Biochemist: The target is YojE from Bacillales, possibly a single domain of it: MTENDTSEELLQAYLNIWNNRSVQHEHQQGKKGILSELVRRELLDENAHPRVRKSVYEKFYYSMKRLAESDLSSDKIHALTTVYLSEMEQLT

The starting antibody Fv, numbered sequentially along each chain, is: VH: QVQLVQSGAEVKKPGASVKVSCKASGYTFTDLYMNWVRQATGQGLEWMGWIYPGKDLTGYAQKFQGRVTMTRNTSISTAYMELSSLRSEDTAVYYCARDMDTPFSNALDYWGQGTTVTVSS VL: QSVLTQPPSVSAAPGQKVTISCSGSSSNIGSKGVSWYQQLPGTAPKLLIYDNSLRPSGIPDRFSGSKSGTSATLGITGLQTGDEADYYCGTRDSSGELHQVFGGGTKLTVL

Predicted starting complex, target first:
């Protein structure tokens, strides 16, 4: 199994926690980068208006809550938590 | 099953006001931005503004600043757009459209059926 | 005179591929995710692509999107007569005020 195959499964799992399950079929390294970028943008709350923007710590809390309440397998929850933690370390 | 249902067609005279409603169902109304977009016959889409129903916060396109008011009633999950001082060029179909329920996109994933507003003397 | 520039029309035969371009600036496409909308005659727009290249649930994979610099492209393969519609690109501006901008629309004709 290649890292790209595992990264695609994890990207799909991430999108599924938001009830958005569409990914273009691409065979490039960008799928790993896509997941990290989406998680980073979530944590930064970039798509909220500045007057309602939440801190990265609030976003992390709600993201962990969403993961814990999801139907994902324990392996996928662990893998996504690792991605969130990696992005948090870069952002704090 | 997310659904946005708008009020019926309106015929108005120049100088009047119109208020269009958009009733949301199938999601938590207060969580997501609601947008208003209009389209004159044979023309493209024109964004008018958004409301964030959870905090009654609005952002309007500069073109409509001073003529548009966006409001909501959270107890009935309904957004409203009121456009005053109507002119014939305000004749259009008016849509409500919500932001996606994701933290990484402001794309408009569900649209109302549209409300035709005709301004004629 | 839309903020984002699209060709006014494109055409291709059934089964073929077509692309639709969308040209903007660093203050919109260059900074923010691009979305694409299909508007069938007499209907409300429907989201096809968000965040440059992602598809919402229910959109077939023959619809694709990409972005390079300040330009975005919608690709449609395996064209069907039911794909005849107006197509719009959209994005937010970089002001932080969440202002939406759209392209002028592209009419697709399936010959």
């Amino acid at each position: 199994m290649t890292e790209n195959d595992t990264s695609e499964e994890l990207l799909q799992a991430y999108l599924n926690i938001w009830n958005n399950r569409s990914v273009q079929h691409e065979h490039q390294q960008g799928k790993k980068g896509i997941l990290s970028e989406l998680v980073r943008r979530e944590l930064l709350d970039e798509n909220a208006h500045p007057r309602v923007r939440k801190s990265v710590y609030e976003k992390f809390y709600y993201s962990m809550k969403r993961l814990a309440e999801s139907d994902l397998s324990s392996d996928k929850i662990h893998a996504l938590t690792t991605v969130y933690l990696s992005e948090m370390e870069q952002l704090t | 099953q997310v659904q946005l249902v708008q009020s019926g067609a309106e015929v108005k005279k120049p100088g009047a006001s119109v208020k269009v409603s958009c009733k949301a169902s199938g999601y938590t109304f207060t969580d997501l931005y609601m947008n208003w977009v209009r389209q004159a016959t044979g023309q493209g889409l024109e964004w008018m503004g958004w409301i964030y129903p959870g905090k009654d916060l609005t952002g309007y396109a500069q073109k409509f600043q001073g003529r548009v008011t966006m409001t909501r009633n959270t107890s009935i999950s309904t957004a409203y757009m009121e456009l005053s001082s109507l002119r014939s060029e305000d004749t259009a179909v008016y849509y409500c459209a919500r932001d996606m329920d994701t933290p990484f996109s402001n794309a408009l994933d569900y649209w109302g059926q549209g409300t035709t507003v005709t301004v004629s003397s | 005179q839309s903020v984002l520039t699209q060709p006014p029309s494109v055409s291709a035969a059934p089964g073929q591929k077509v692309t639709i371009s969308c040209s903007g600036s660093s203050s919109n496409i260059g900074s923010k995710g691009v979305s694409w909308y299909q508007q069938l005659p007499g209907t409300a727009p429907k989201l096809l692509i968000y965040d440059n290249s992602l598809r919402p649930s229910g959109i077939p994979d023959r619809f694709s999107g990409s972005k390079s610099g300040t330009s975005a492209t919608l690709g449609i393969t395996g064209l069907q007569t039911g794909d005849e519609a107006d197509y719009y690109c959209g994005t937010r501006d970089s002001s932080g005020e969440l202002h939406q901008v759209f392209g002028g629309g592209t009419k697709l004709t399936v010959l």

Structural biologist: Every structure and binding effect we discuss is predicted by computation rather than measured.

Biochemist: With H: and L: marking the antibody's heavy and light chains, and target residues unprefixed, what does L:L98W do?

Structural biologist: This CDR-L3 leucine rests against A48 and H49. Tryptophan is predicted to be tolerated without advantage, so the starting design remains our reference. The ring also reaches N47 and P50, but losses elsewhere, including L:E97's hydrogen bond to H49, may offset that.

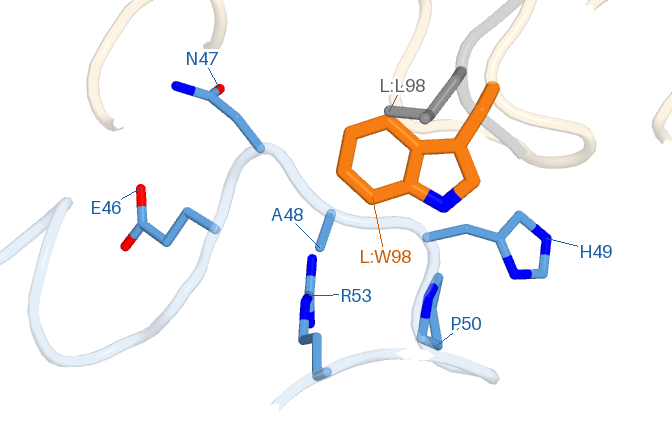
L:L98W beside E46, N47, A48, H49 and P50, with the old side chain gray, the new orange and target residues blue. Only one of the repeated predictions is pictured each time, with dashes for its possible hydrogen bonds; a bond that most other predictions lack is treated as absent in the text.

Biochemist: And L:G96Q, in the same loop?

Structural biologist: The glycine only grazes H49 and P50. Glutamine is disfavored by the calculation, and no reliable binding arrangement emerges to explain why.

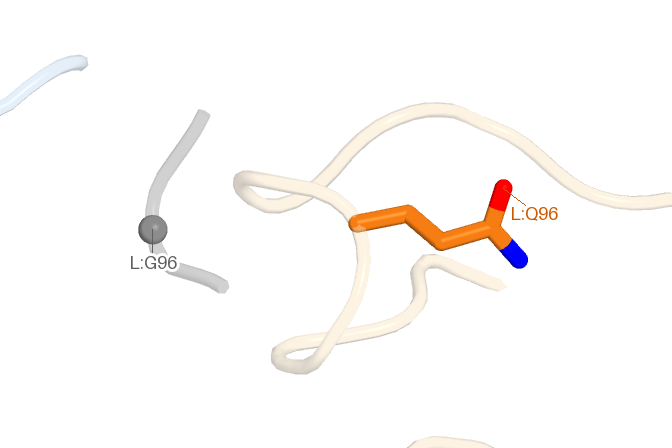
L:G96Q overlaid on the reference pose, with no target residue near enough to draw.

Biochemist: What about L:D51Y in CDR-L2?

Structural biologist: The aspartate forms a salt bridge with R41. Tyrosine is predicted to improve binding, and this variant becomes the reference. It hydrogen-bonds to E37 and R41 while lying against both and L38, so it probably suits this helix by combining polar and nonpolar contact.

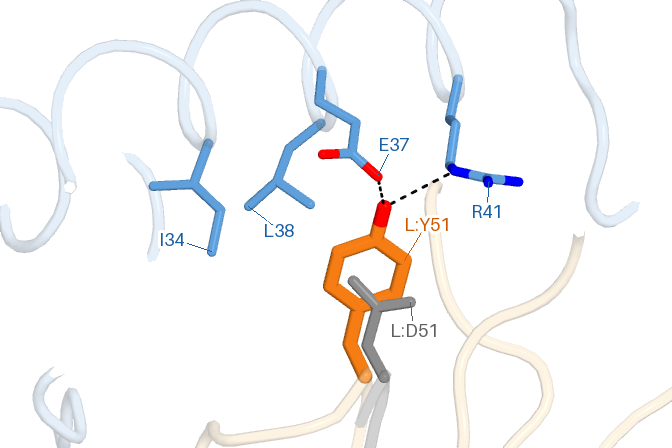
L:D51Y with I34, E37, L38 and R41.

Biochemist: Suppose that tyrosine becomes lysine, L:Y51K?

Structural biologist: Giving up the ring against E37, L38 and R41 brings a large predicted loss, so tyrosine stays. The variant cannot be placed with confidence, though repulsion between lysine and R41 is a plausible cause.

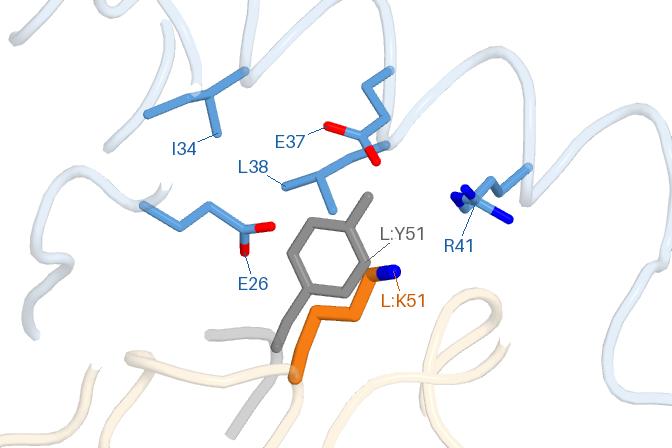
L:Y51K with E26, I34, E37, L38 and R41.

Biochemist: How does H:T102H fare in CDR-H3?

Structural biologist: Threonine makes only glancing contact with W18, N20 and N47. Histidine comes out behind in the prediction. It meets W18 and hydrogen-bonds to the target's H25, so the contacts don't explain the setback.

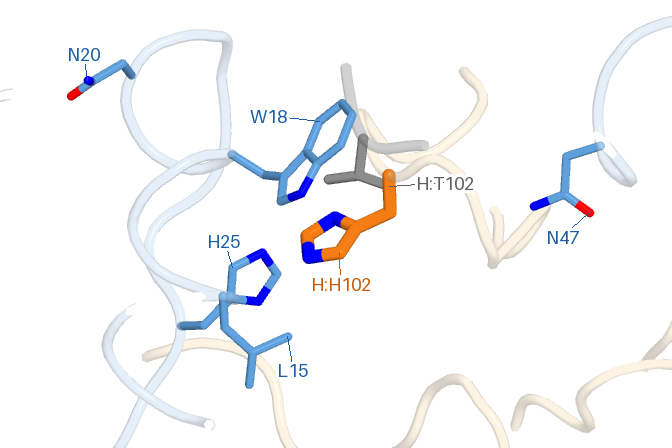
H:T102H with target residues L15, W18, N20, H25 and N47.

Biochemist: What about H:Y33W, H:T102Q, H:F104Y and L:G96N together?

Structural biologist: H:Y33 in CDR-H1 hydrogen-bonds to the H49 backbone, and H:F104 in CDR-H3 nestles against Y14, L15 and L38; the other two only brush the target. The combination is predicted to be severely damaging. It gives no dependable pose, and no single mutation can be blamed.

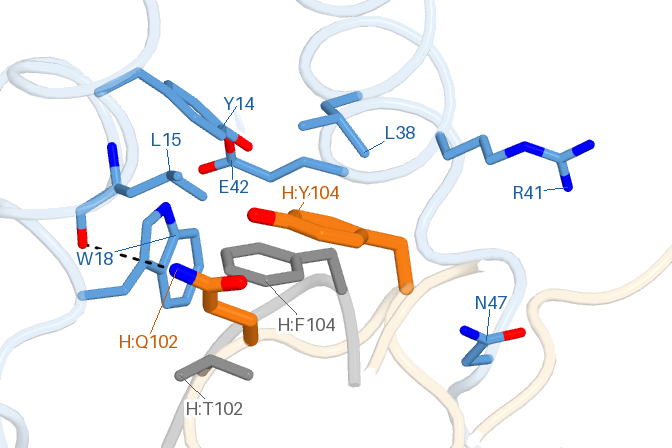
H:F104Y and H:T102Q with Y14, L15, W18, L38, R41, E42 and N47.

Biochemist: And H:P103S?

Structural biologist: This CDR-H3 proline sits against W18 and E42, its backbone hydrogen-bonded to N47. Serine is predicted to impair binding. It keeps those contacts and adds a hydrogen bond to K59, but the pose shifts and H:L57 leaves H49. Proline's rigidity may hold the loop in a useful shape.

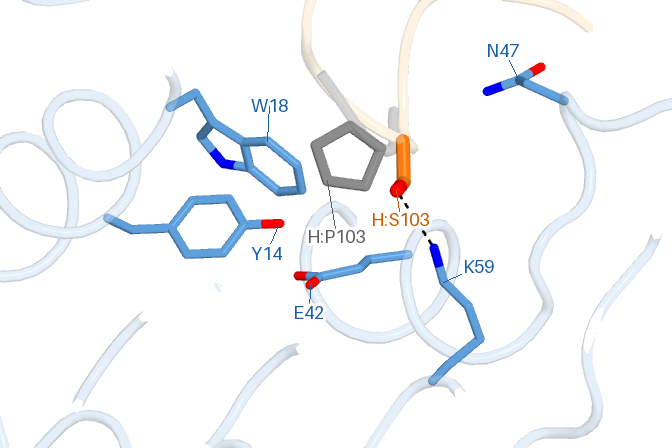
H:P103S with Y14, W18, E42, N47 and K59.

Biochemist: What happens next door, with H:F104M?

Structural biologist: Phenylalanine covers Y14, L15 and L38, and the calculation disfavors the swap. Methionine reaches the same residues, but a flexible chain may fill this hydrophobic patch less well than a flat ring.

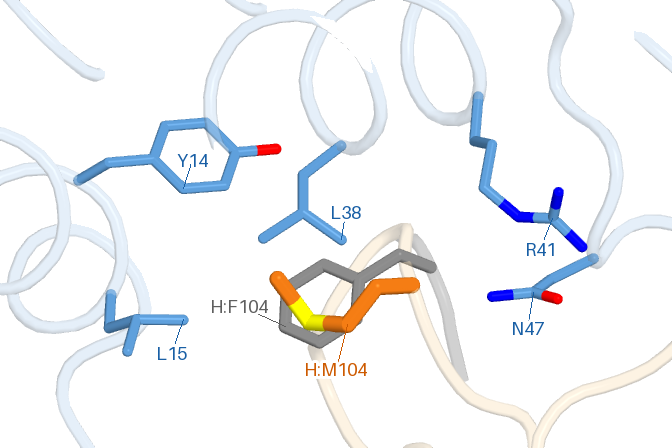
H:F104M with Y14, L15, L38, R41 and N47.

Biochemist: Back in CDR-L2, what does L:L54F do?

Structural biologist: Leucine scarcely reaches L15 and S22. Phenylalanine is a predicted gain and joins L:D51Y in the reference. It contacts the target's L15, H25 and L38, probably extending coverage of the hydrophobic surface that H:F104 uses.

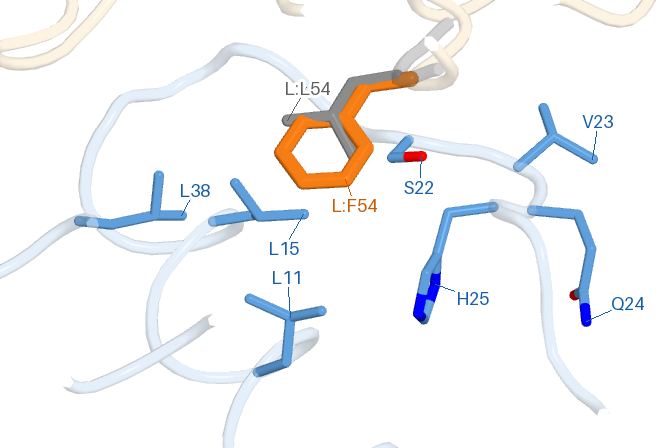
L:L54F with target residues L11, L15, S22, V23, H25 and L38.

Biochemist: How about H:P103R?

Structural biologist: Replacing the proline that contacts W18, E42 and N47 is strongly disfavored by the calculation. No trustworthy pose results. As with serine, lost rigidity may matter, and arginine's bulk could compound it despite the acidic E42 nearby.

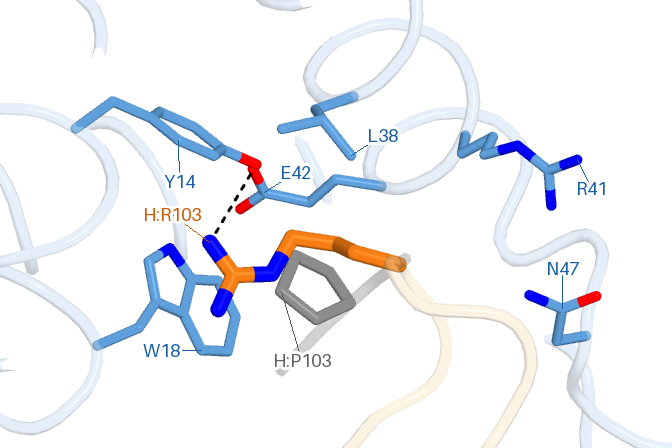
H:P103R with Y14, W18, L38, R41, E42 and N47.

Biochemist: And H:Y33F, which removes a hydroxyl?

Structural biologist: Tyrosine hydrogen-bonds to the H49 backbone, and phenylalanine is a predicted loss. The ring still touches H49, suggesting that the missing bond matters, although H:P103 also loses its backbone bond to N47.

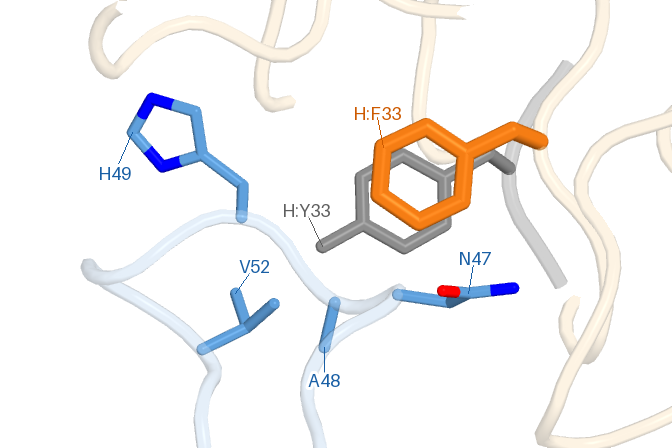
H:Y33F with N47, A48, H49 and V52.

Biochemist: What does L:K32R do in CDR-L1?

Structural biologist: The lysine lies near R41, another positive charge. Arginine comes out level in the prediction and is not kept. It hydrogen-bonds to the E46 backbone but approaches R53, perhaps trading one repulsion for another.

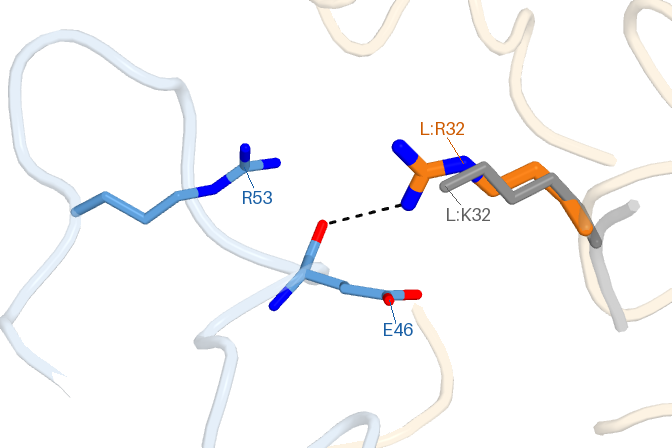
L:K32R with E46 and R53.

Biochemist: And H:S105T in CDR-H3?

Structural biologist: Serine has a backbone hydrogen bond with N47. Threonine is predicted to be neutral, so serine stays. The bond persists, presumably because it depends little on the side chain.

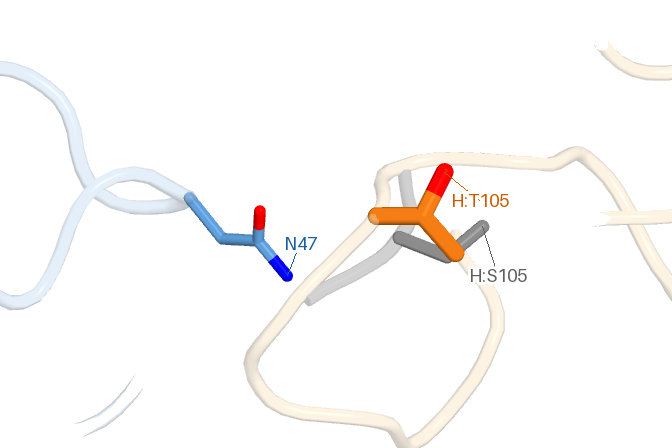
H:S105T with N47.

Biochemist: What about combining H:D56G, H:T102V, L:Y51D and L:Q100M?

Structural biologist: H:D56 in CDR-H2 and L:Q100 in CDR-L3 make no lasting target contact. In this reference, H:T102 touches N20, while L:Y51 engages E37, L38 and R41. The variant falls behind in the prediction. Valine meets W18, aspartate regains its R41 salt bridge, and the other two remain disengaged. This variant alone cannot apportion the loss.

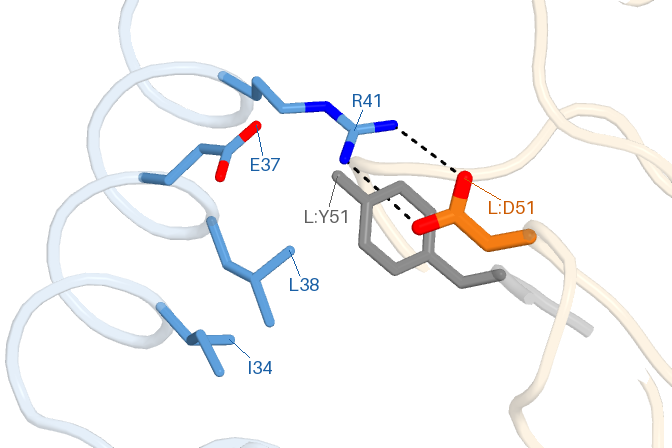
L:Y51D in the combined variant, with I34, E37, L38 and R41.

Biochemist: And L:Y51D by itself?

Structural biologist: Removing tyrosine from E37, L38 and R41 is predicted to weaken binding, so this reversion could account for the preceding loss. Aspartate pairs with R41 but misses E37 and L38. Charge pairing appears less valuable here than tyrosine's broader fit.

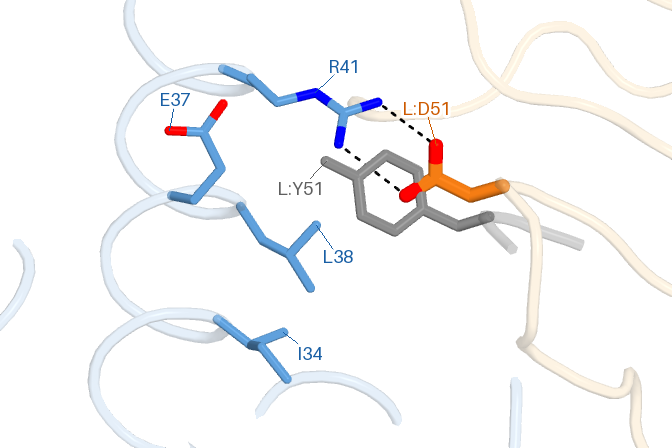
L:Y51D alone, with I34, E37, L38 and R41.

Biochemist: What about combining H:Y52M, H:T102V, L:Y50F and L:S53F?

Structural biologist: H:Y52 in CDR-H2 leans on V52, and H:T102 on N20. Framework residue L:Y50 hydrogen-bonds to the N20 backbone, while L:S53 in CDR-L2 skims the target's Q24 and H25. The set is favored by the calculation and becomes the reference.

H:V102 now contacts W18 and makes a backbone hydrogen bond with N47. L:F50 lies against R21, L:F53 reaches I34, and H:M52 has no persistent partner. Added nonpolar contact may explain the gain, but no mutation's share is isolated.

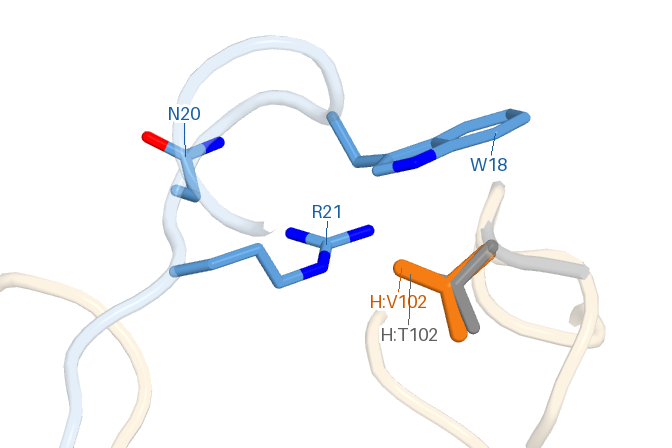
H:T102V with W18, N20 and R21.

Biochemist: Which design is best overall?

Structural biologist: That one, which comes out far ahead of the start in the prediction and has a confidently modelled interface. It carries H:Y52M, H:T102V, L:Y50F, L:D51Y, L:S53F and L:L54F: VH: QVQLVQSGAEVKKPGASVKVSCKASGYTFTDLYMNWVRQATGQGLEWMGWIMPGKDLTGYAQKFQGRVTMTRNTSISTAYMELSSLRSEDTAVYYCARDMDVPFSNALDYWGQGTTVTVSS VL: QSVLTQPPSVSAAPGQKVTISCSGSSSNIGSKGVSWYQQLPGTAPKLLIFYNFFRPSGIPDRFSGSKSGTSATLGITGLQTGDEADYYCGTRDSSGELHQVFGGGTKLTVL

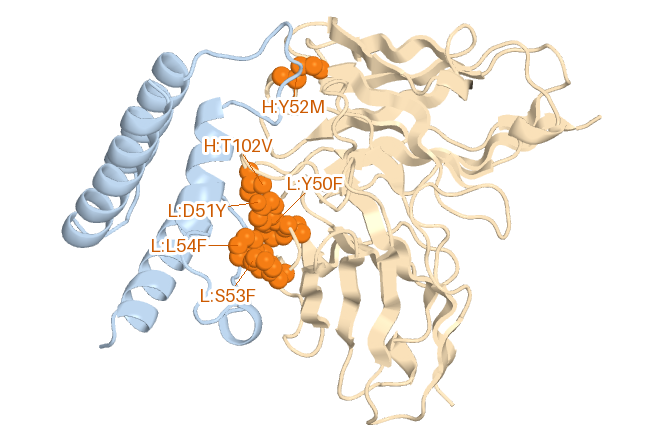
The final complex, with the target pale blue, the binder pale orange and side chains that differ from the start as orange spheres.

Biochemist: So what does this target want from a binder?

Structural biologist: The predictions favor aromatic rings on the hydrophobic surface around L15 and L38, supplied by H:F104 and L:F54. Beside them, L:Y51 provides a ring that can also hydrogen-bond to E37 and R41. Nonpolar H:V102, L:F50 and L:F53 are supported only as part of a group.

They also favor proline at H:P103 against W18 and E42, CDR-H3 backbone bonds to N47, and the hydroxyl of H:Y33 directed at the H49 backbone. Modest changes at L:K32 and H:S105, or a larger hydrophobe at L:L98, offer no predicted benefit.

The calculations argue against either charge in place of L:Y51, serine or arginine for H:P103, methionine for H:F104, histidine for H:T102 and glutamine for L:G96. An extra hydrogen bond alone does not ensure a predicted gain; the clearest gains come from rings that fit the target's helical surface.